# Walking through nanobody swaps against 2-aminomuconate deaminase

Target, 2-aminomuconate deaminase from Burkholderiaceae: MDTSDALPAGGHYNKWRVVGDLMFFAGQVPRDDDRKILGETLEEQTVATIRNVQKVLQSAGCDLKDLVQIRAYLADPSDFSRFNSVYAEVMGEIRPPRTMISCQLNGVLVEIDGVAAKPSV

Starting nanobody, numbered sequentially rather than by an antibody scheme: QVQLVESGGGPVEAGGSLRLSCAASGRTSLIIFIAWFRQAPGKEREFLSVLEVYDGSTSIADSVKGRFTMSRDPAKITVYLQMNGLKPEDTAVYYCAAITNLQGPGLSDPDDYADWGQGTQVTVSS

Every structure and change in binding described here is a computer prediction, not a laboratory measurement.

## 1. L30->I/D55->R/N101->S

The binder's L30 (CDR1) rests on target V86 and E89, D55 (CDR2) forms a salt bridge with target K55, and N101 (CDR3) touches target V90. In predicted binding, this variant outperforms the start and becomes the working design.

I30 keeps the same partners. R55 hydrogen-bonds to target N52 and lies against K55, while S101 bonds to the backbone of V90. These bonds may outweigh the cost of neighboring positive charges.

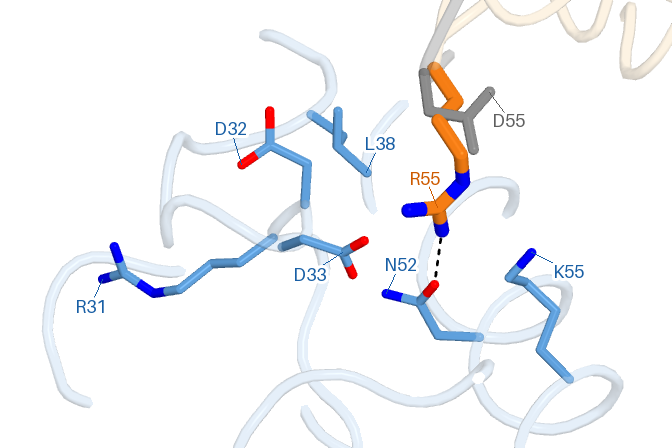
D55->R, old side chain gray and new orange, with target L38, N52 and K55 in blue. In every panel, a dashed line is a polar contact in that particular model; the description keeps to bonds found in a majority of the models.

## 2. S29->Y/I30->L/F33->Y

In CDR1, S29 touches target E44, I30 meets target V86 and E89, and F33 leans on target R51. The binder bearing these swaps is predicted to stick worse than the working design, which stands.

Y29 and Y33 hydrogen-bond to E89 and R51 respectively, but binder I32 loses target V47 and V90. The added bonds perhaps cannot repay that lost hydrophobic packing.

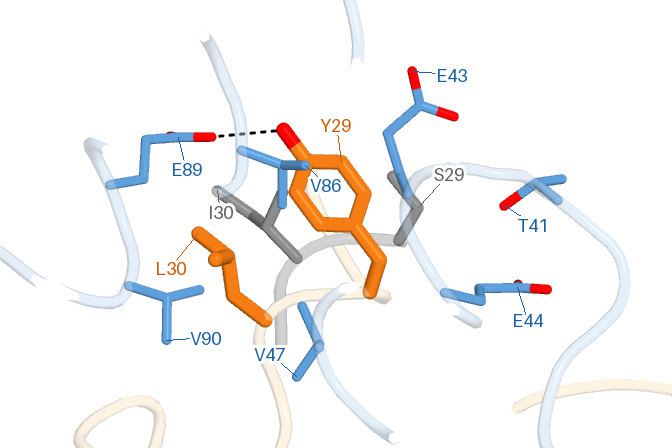
S29->Y/I30->L near target E43, E44, V86 and E89.

## 3. F33->L/E52->L

Binder F33 and E52 (CDR2) both press against target R51, E52 with a salt bridge. With two leucines in place, the modelled binder falls far short of the working design.

No reliable placement emerges. Arginine pairs well with aromatic rings and carboxylates, so removing both is a plausible cause.

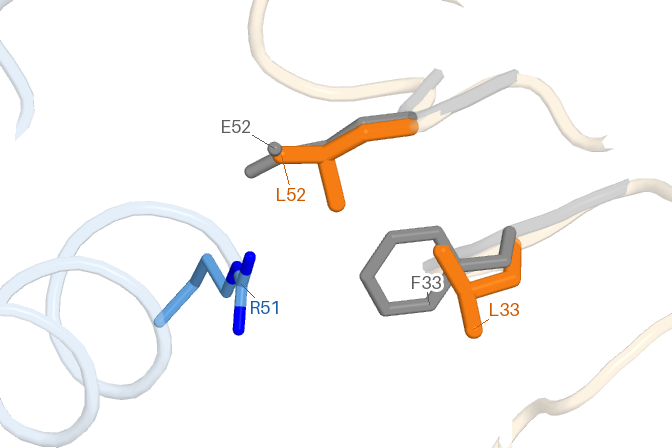
F33->L/E52->L beside target R51, with the variant laid onto the earlier design's pose.

## 4. Y54->L/Q103->A

Y54 in CDR2 covers target E44 and V47, while Q103 in CDR3 touches target E93 and bonds to its backbone. In this variant, the binder's predicted hold is stronger, and both swaps carry forward.

L54 keeps tyrosine's partners and adds target A48. A103 meets target I94, and binder T100 gains contact with target E89. Compact nonpolar side chains seem to suit both spots.

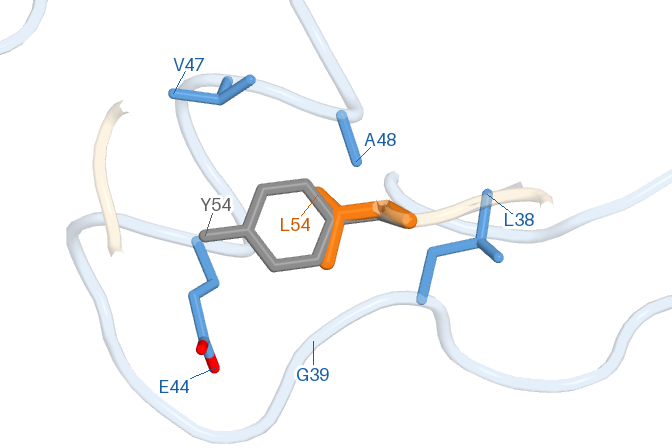
Y54->L among target E44, V47 and A48.

## 5. S29->K/D109->R

Binder S29 only grazes target T41, E43, E44 and V47, and D109 in CDR3 has no consistent partner. The variant's computed binding surpasses the working design's, so both swaps stay.

K29 forms a salt bridge with target E89, replacing one from binder R27, and I30 shifts from E89 to target E43 and V47. This rearrangement may explain the gain. R109 makes no lasting contact, though its charge could matter at a distance.

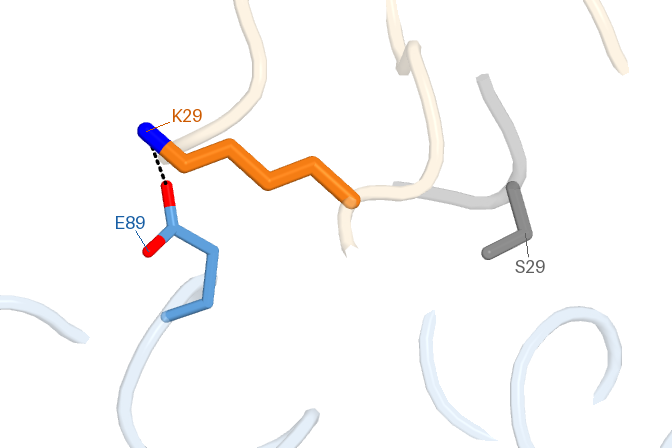
S29->K beside target E89, with the old binder laid onto the new pose.

## 6. R55->Q/T100->I

Binder R55 bonds to target N52 and lies against K55, while T100 in CDR3 hydrogen-bonds to target E89. The binder bearing this pair is expected to stick less well, and neither swap is kept.

Q55 touches target L38 instead, I100 merely brushes E89 and V90, and binder K29 loses its salt bridge. Giving up these polar links probably accounts for the decline.

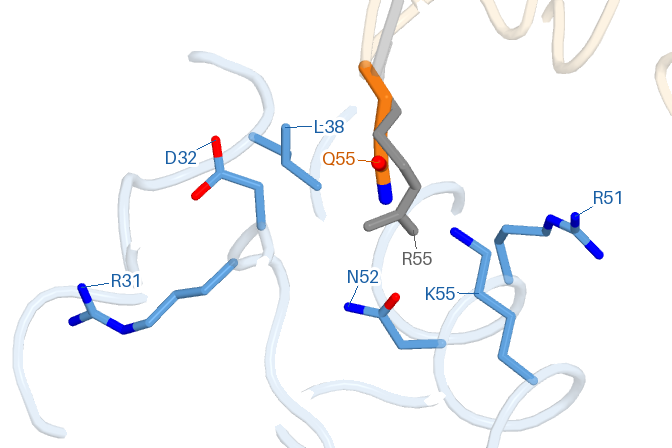
R55->Q near target L38, N52 and K55.

## 7. I30->G/L54->Q/R55->D

All three positions face one target helix: I30 touches its E43 and V47, L54 its E44, V47 and A48, and R55 its N52 and K55. With these swaps in place, the binder is predicted to underperform the working design by a wide margin.

G30 has no stable contact, and the binder's Q54 touches only target L38 and A48. D55 hardly reaches K55 despite the opposite charge. Stripping nonpolar cover from V47 is a likely cost.

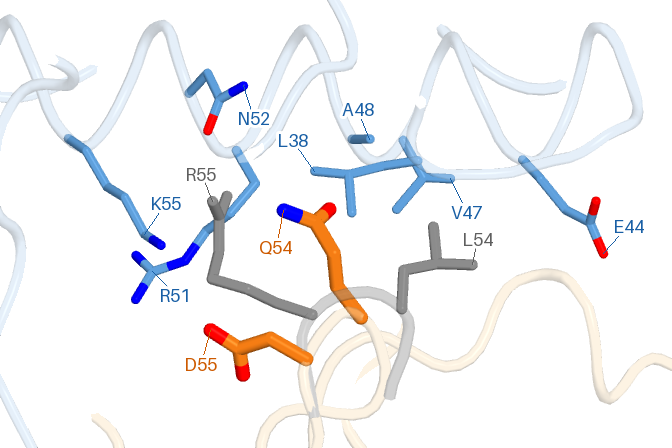
L54->Q/R55->D near target L38, V47, A48 and K55.

## 8. K29->W/R55->N

Binder K29 pairs with target E89, and R55 bonds to target N52. In this variant, the modelled hold is weaker, so the working design stays.

W29 settles on target E43 and V86, while binder I30 leaves E43 and V47. N55 scarcely meets the target, perhaps because it is too short. Salt bridges from binder R27 and E52 return, apparently without compensating.

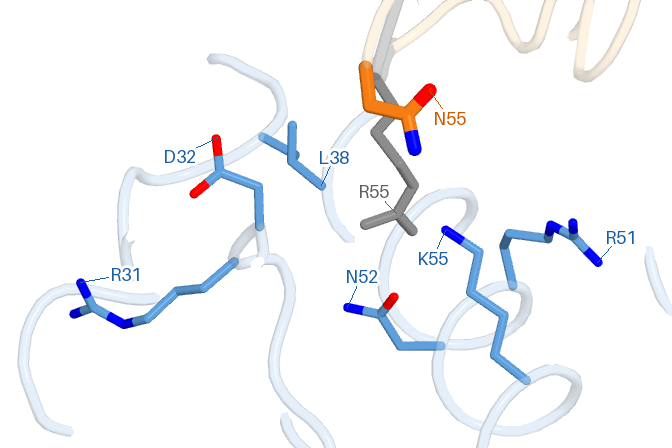
R55->N near target L38, N52 and K55.

## 9. F33->H/L54->F

Binder F33 lies on target R51, and L54 on target E44, V47 and A48. This variant's predicted binding falls far below the working design's.

H33 only skims R51, whereas F54 keeps leucine's partners and adds target L38. The contacts point toward position 33 as the trouble, although the bulkier ring at 54 may contribute.

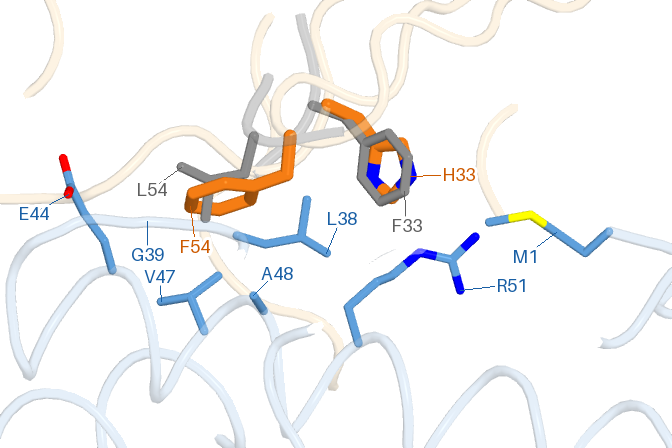
F33->H/L54->F with target L38, E44, V47, A48 and R51.

## 10. L54->R/L102->I

Binder L54 covers target E44, V47 and A48. L102 in CDR3 nestles among target I50, R51, Q54, L64 and V90, and bonds backbone to backbone with V90. The binder bearing both swaps is predicted to stick far worse than the working design.

Its position is too uncertain to read contacts from. Arginine may suit the partly nonpolar patch poorly, and isoleucine, which branches nearer the backbone, may not fit leucine's pocket.

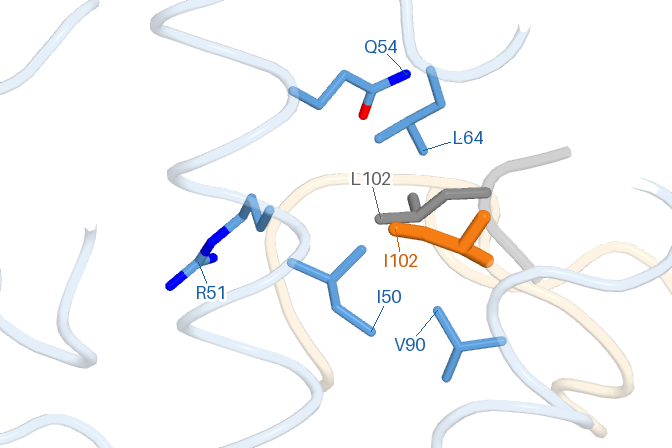
L102->I among target I50, R51, Q54, L64 and V90.

## 11. I32->V/T100->H

I32 in CDR1 spans target V47 and V90, and binder T100 bonds to target E89. With these swaps in place, the modelled binder underperforms the working design.

The shorter V32 reaches only V47. H100 touches E89 without the hydrogen bond, and binder S101 loses its bond to E89's backbone. These losses probably add up.

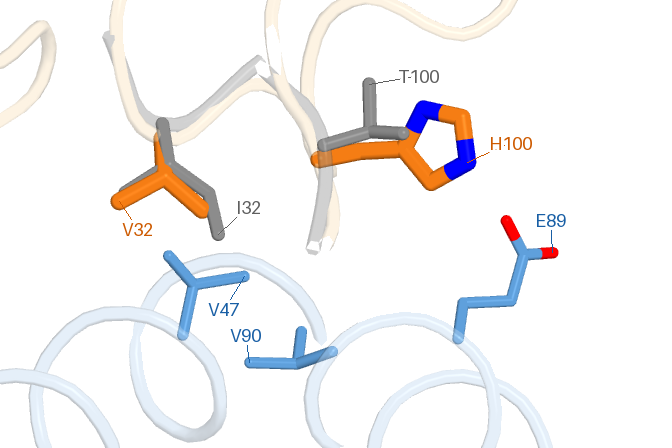
I32->V/T100->H beside target V47, E89 and V90.

## 12. L102->W/A103->Q

Binder L102 fills its pocket while A103 touches target I94. In this variant, the predicted hold is far weaker than the working design's.

W102 keeps the backbone bond but packs against only target Q54 and L64, suggesting it is too large to enter fully. Q103 finds no regular partner, and binder K29 loses its salt bridge.

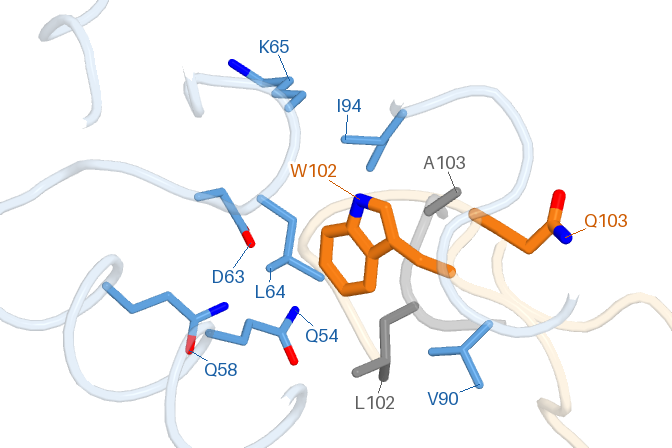
L102->W/A103->Q near target Q54, L64, V90 and I94.

## 13. T100->G/L102->Y

Binder T100 bonds to target E89, and L102 sits in the pocket beside target V90. The variant's computed binding trails the working design's by a long way.

No dependable arrangement is predicted. Tyrosine may be too bulky for the pocket, while glycine removes a hydroxyl and could loosen CDR3.

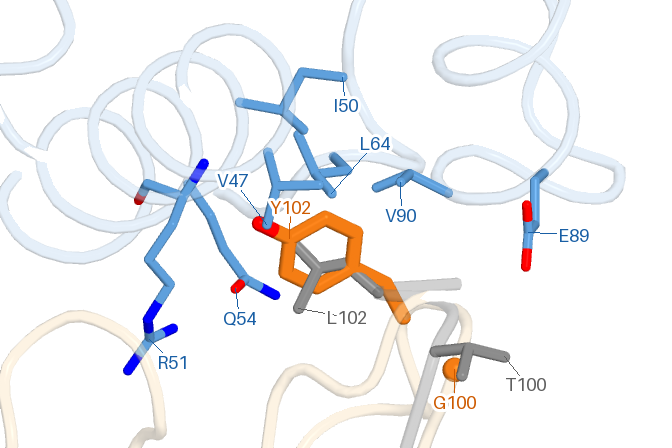
T100->G/L102->Y near target I50, L64, E89 and V90.

## 14. K29->I/E52->H

Binder K29 and E52 form salt bridges with target E89 and R51 respectively. The binder bearing these swaps is expected to stick much worse than the working design.

The complex cannot be placed with confidence. Earlier designs dock without lysine at 29, whereas both designs replacing E52 lack a clear pose, which hints that its charge matters more.

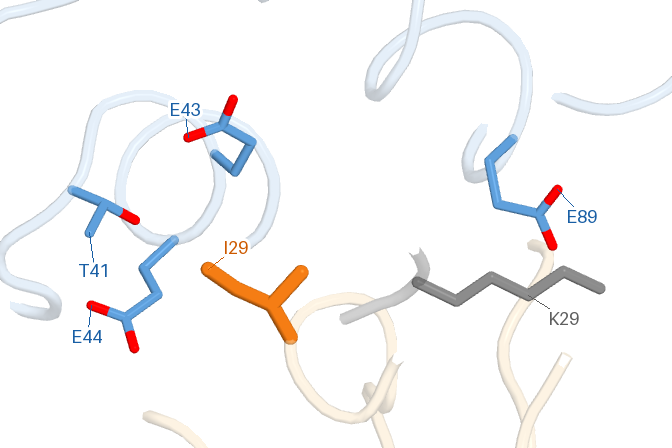
K29->I near target E43, E44 and E89, with the variant laid onto the earlier design's pose.

## 15. L54->K/S101->N/G104->V

Binder L54 covers target E44, V47 and A48, S101 bonds to the backbone of target E89 and V90, and G104 in CDR3 has no consistent contact. With all three swapped, the binder is predicted to underperform the working design greatly.

K54 gains a salt bridge with E44 but leaves V47 and A48. N101 loses the backbone bonds, V104 finds no partner, and binder K29 leaves E89. The new charge pair seems a poor trade.

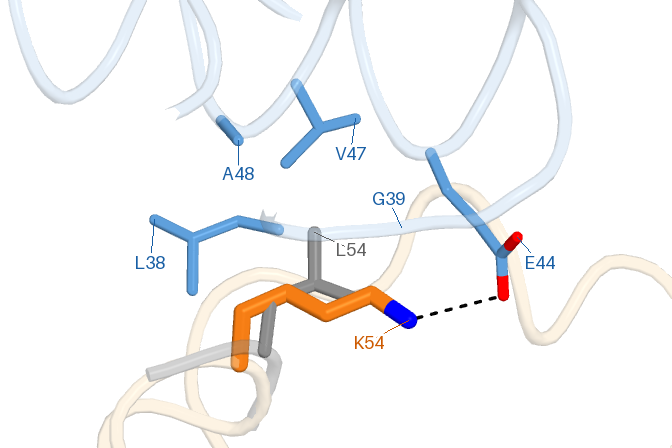
L54->K beside target E44, V47 and A48.

## 16. I30->F/F33->A

Binder I30 rests on target E43 and V47, and F33 on target R51. In this variant, the modelled hold is much weaker than the working design's.

Neither new residue keeps a stable contact. Binder K29 also loses target E89, and L102 loses target L64. Phenylalanine may be too big at 30, and alanine too small to reach R51.

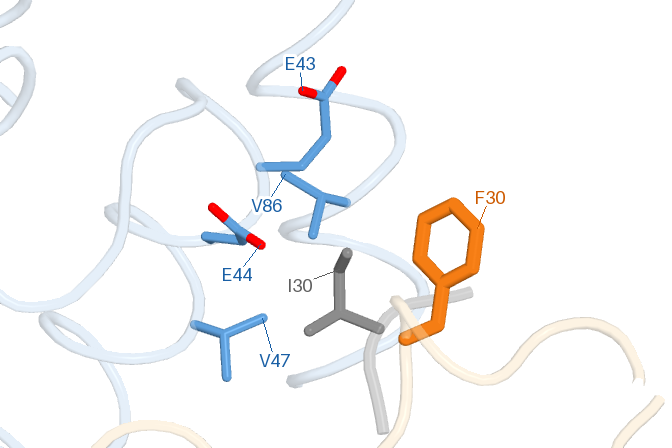
I30->F near target E43, E44, V47 and V86.

## What this target wants

The best design overall is design 5, carrying L30->I/D55->R/N101->S, Y54->L/Q103->A and S29->K/D109->R. It is predicted to bind far better than the start, with a confidently modelled interface.

Final sequence: QVQLVESGGGPVEAGGSLRLSCAASGRTKIIIFIAWFRQAPGKEREFLSVLEVLRGSTSIADSVKGRFTMSRDPAKITVYLQMNGLKPEDTAVYYCAAITSLAGPGLSRPDDYADWGQGTQVTVSS

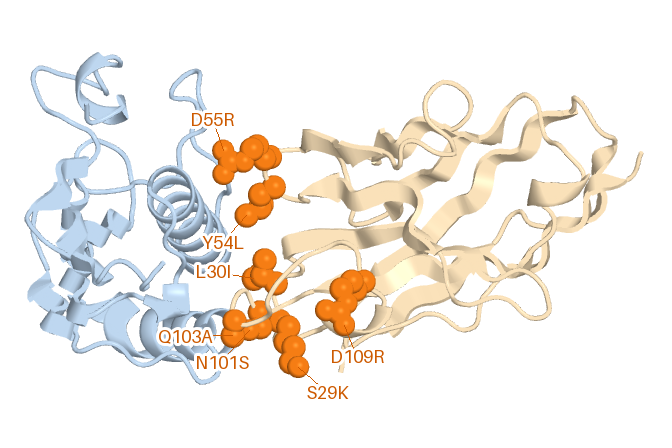
The final complex, target pale blue and binder pale orange, with side chains that differ from the start as orange spheres.

No swap is tested alone, so preferences at single positions are inferences. The predictions favor a core in which binder L102 fills the pocket formed by target I50, R51, Q54, L64 and V90, while the binder's aromatic F33 and acidic E52 hold R51. They also favor medium aliphatic side chains at binder positions 30, 32 and 54, around target V47, and a small A103 against target I94.

Among polar contacts, they favor a positive K29 facing target E89, small hydroxyl side chains at 100 and 101 for target E89 and V90, and a long R55 reaching target N52.

They disfavor replacing binder L102, even with isoleucine, removing F33 or E52, putting glycine or a ring at 30, or placing polar or charged residues at 54. A new salt bridge or hydrogen bond seems to be of little help when it costs this hydrophobic packing.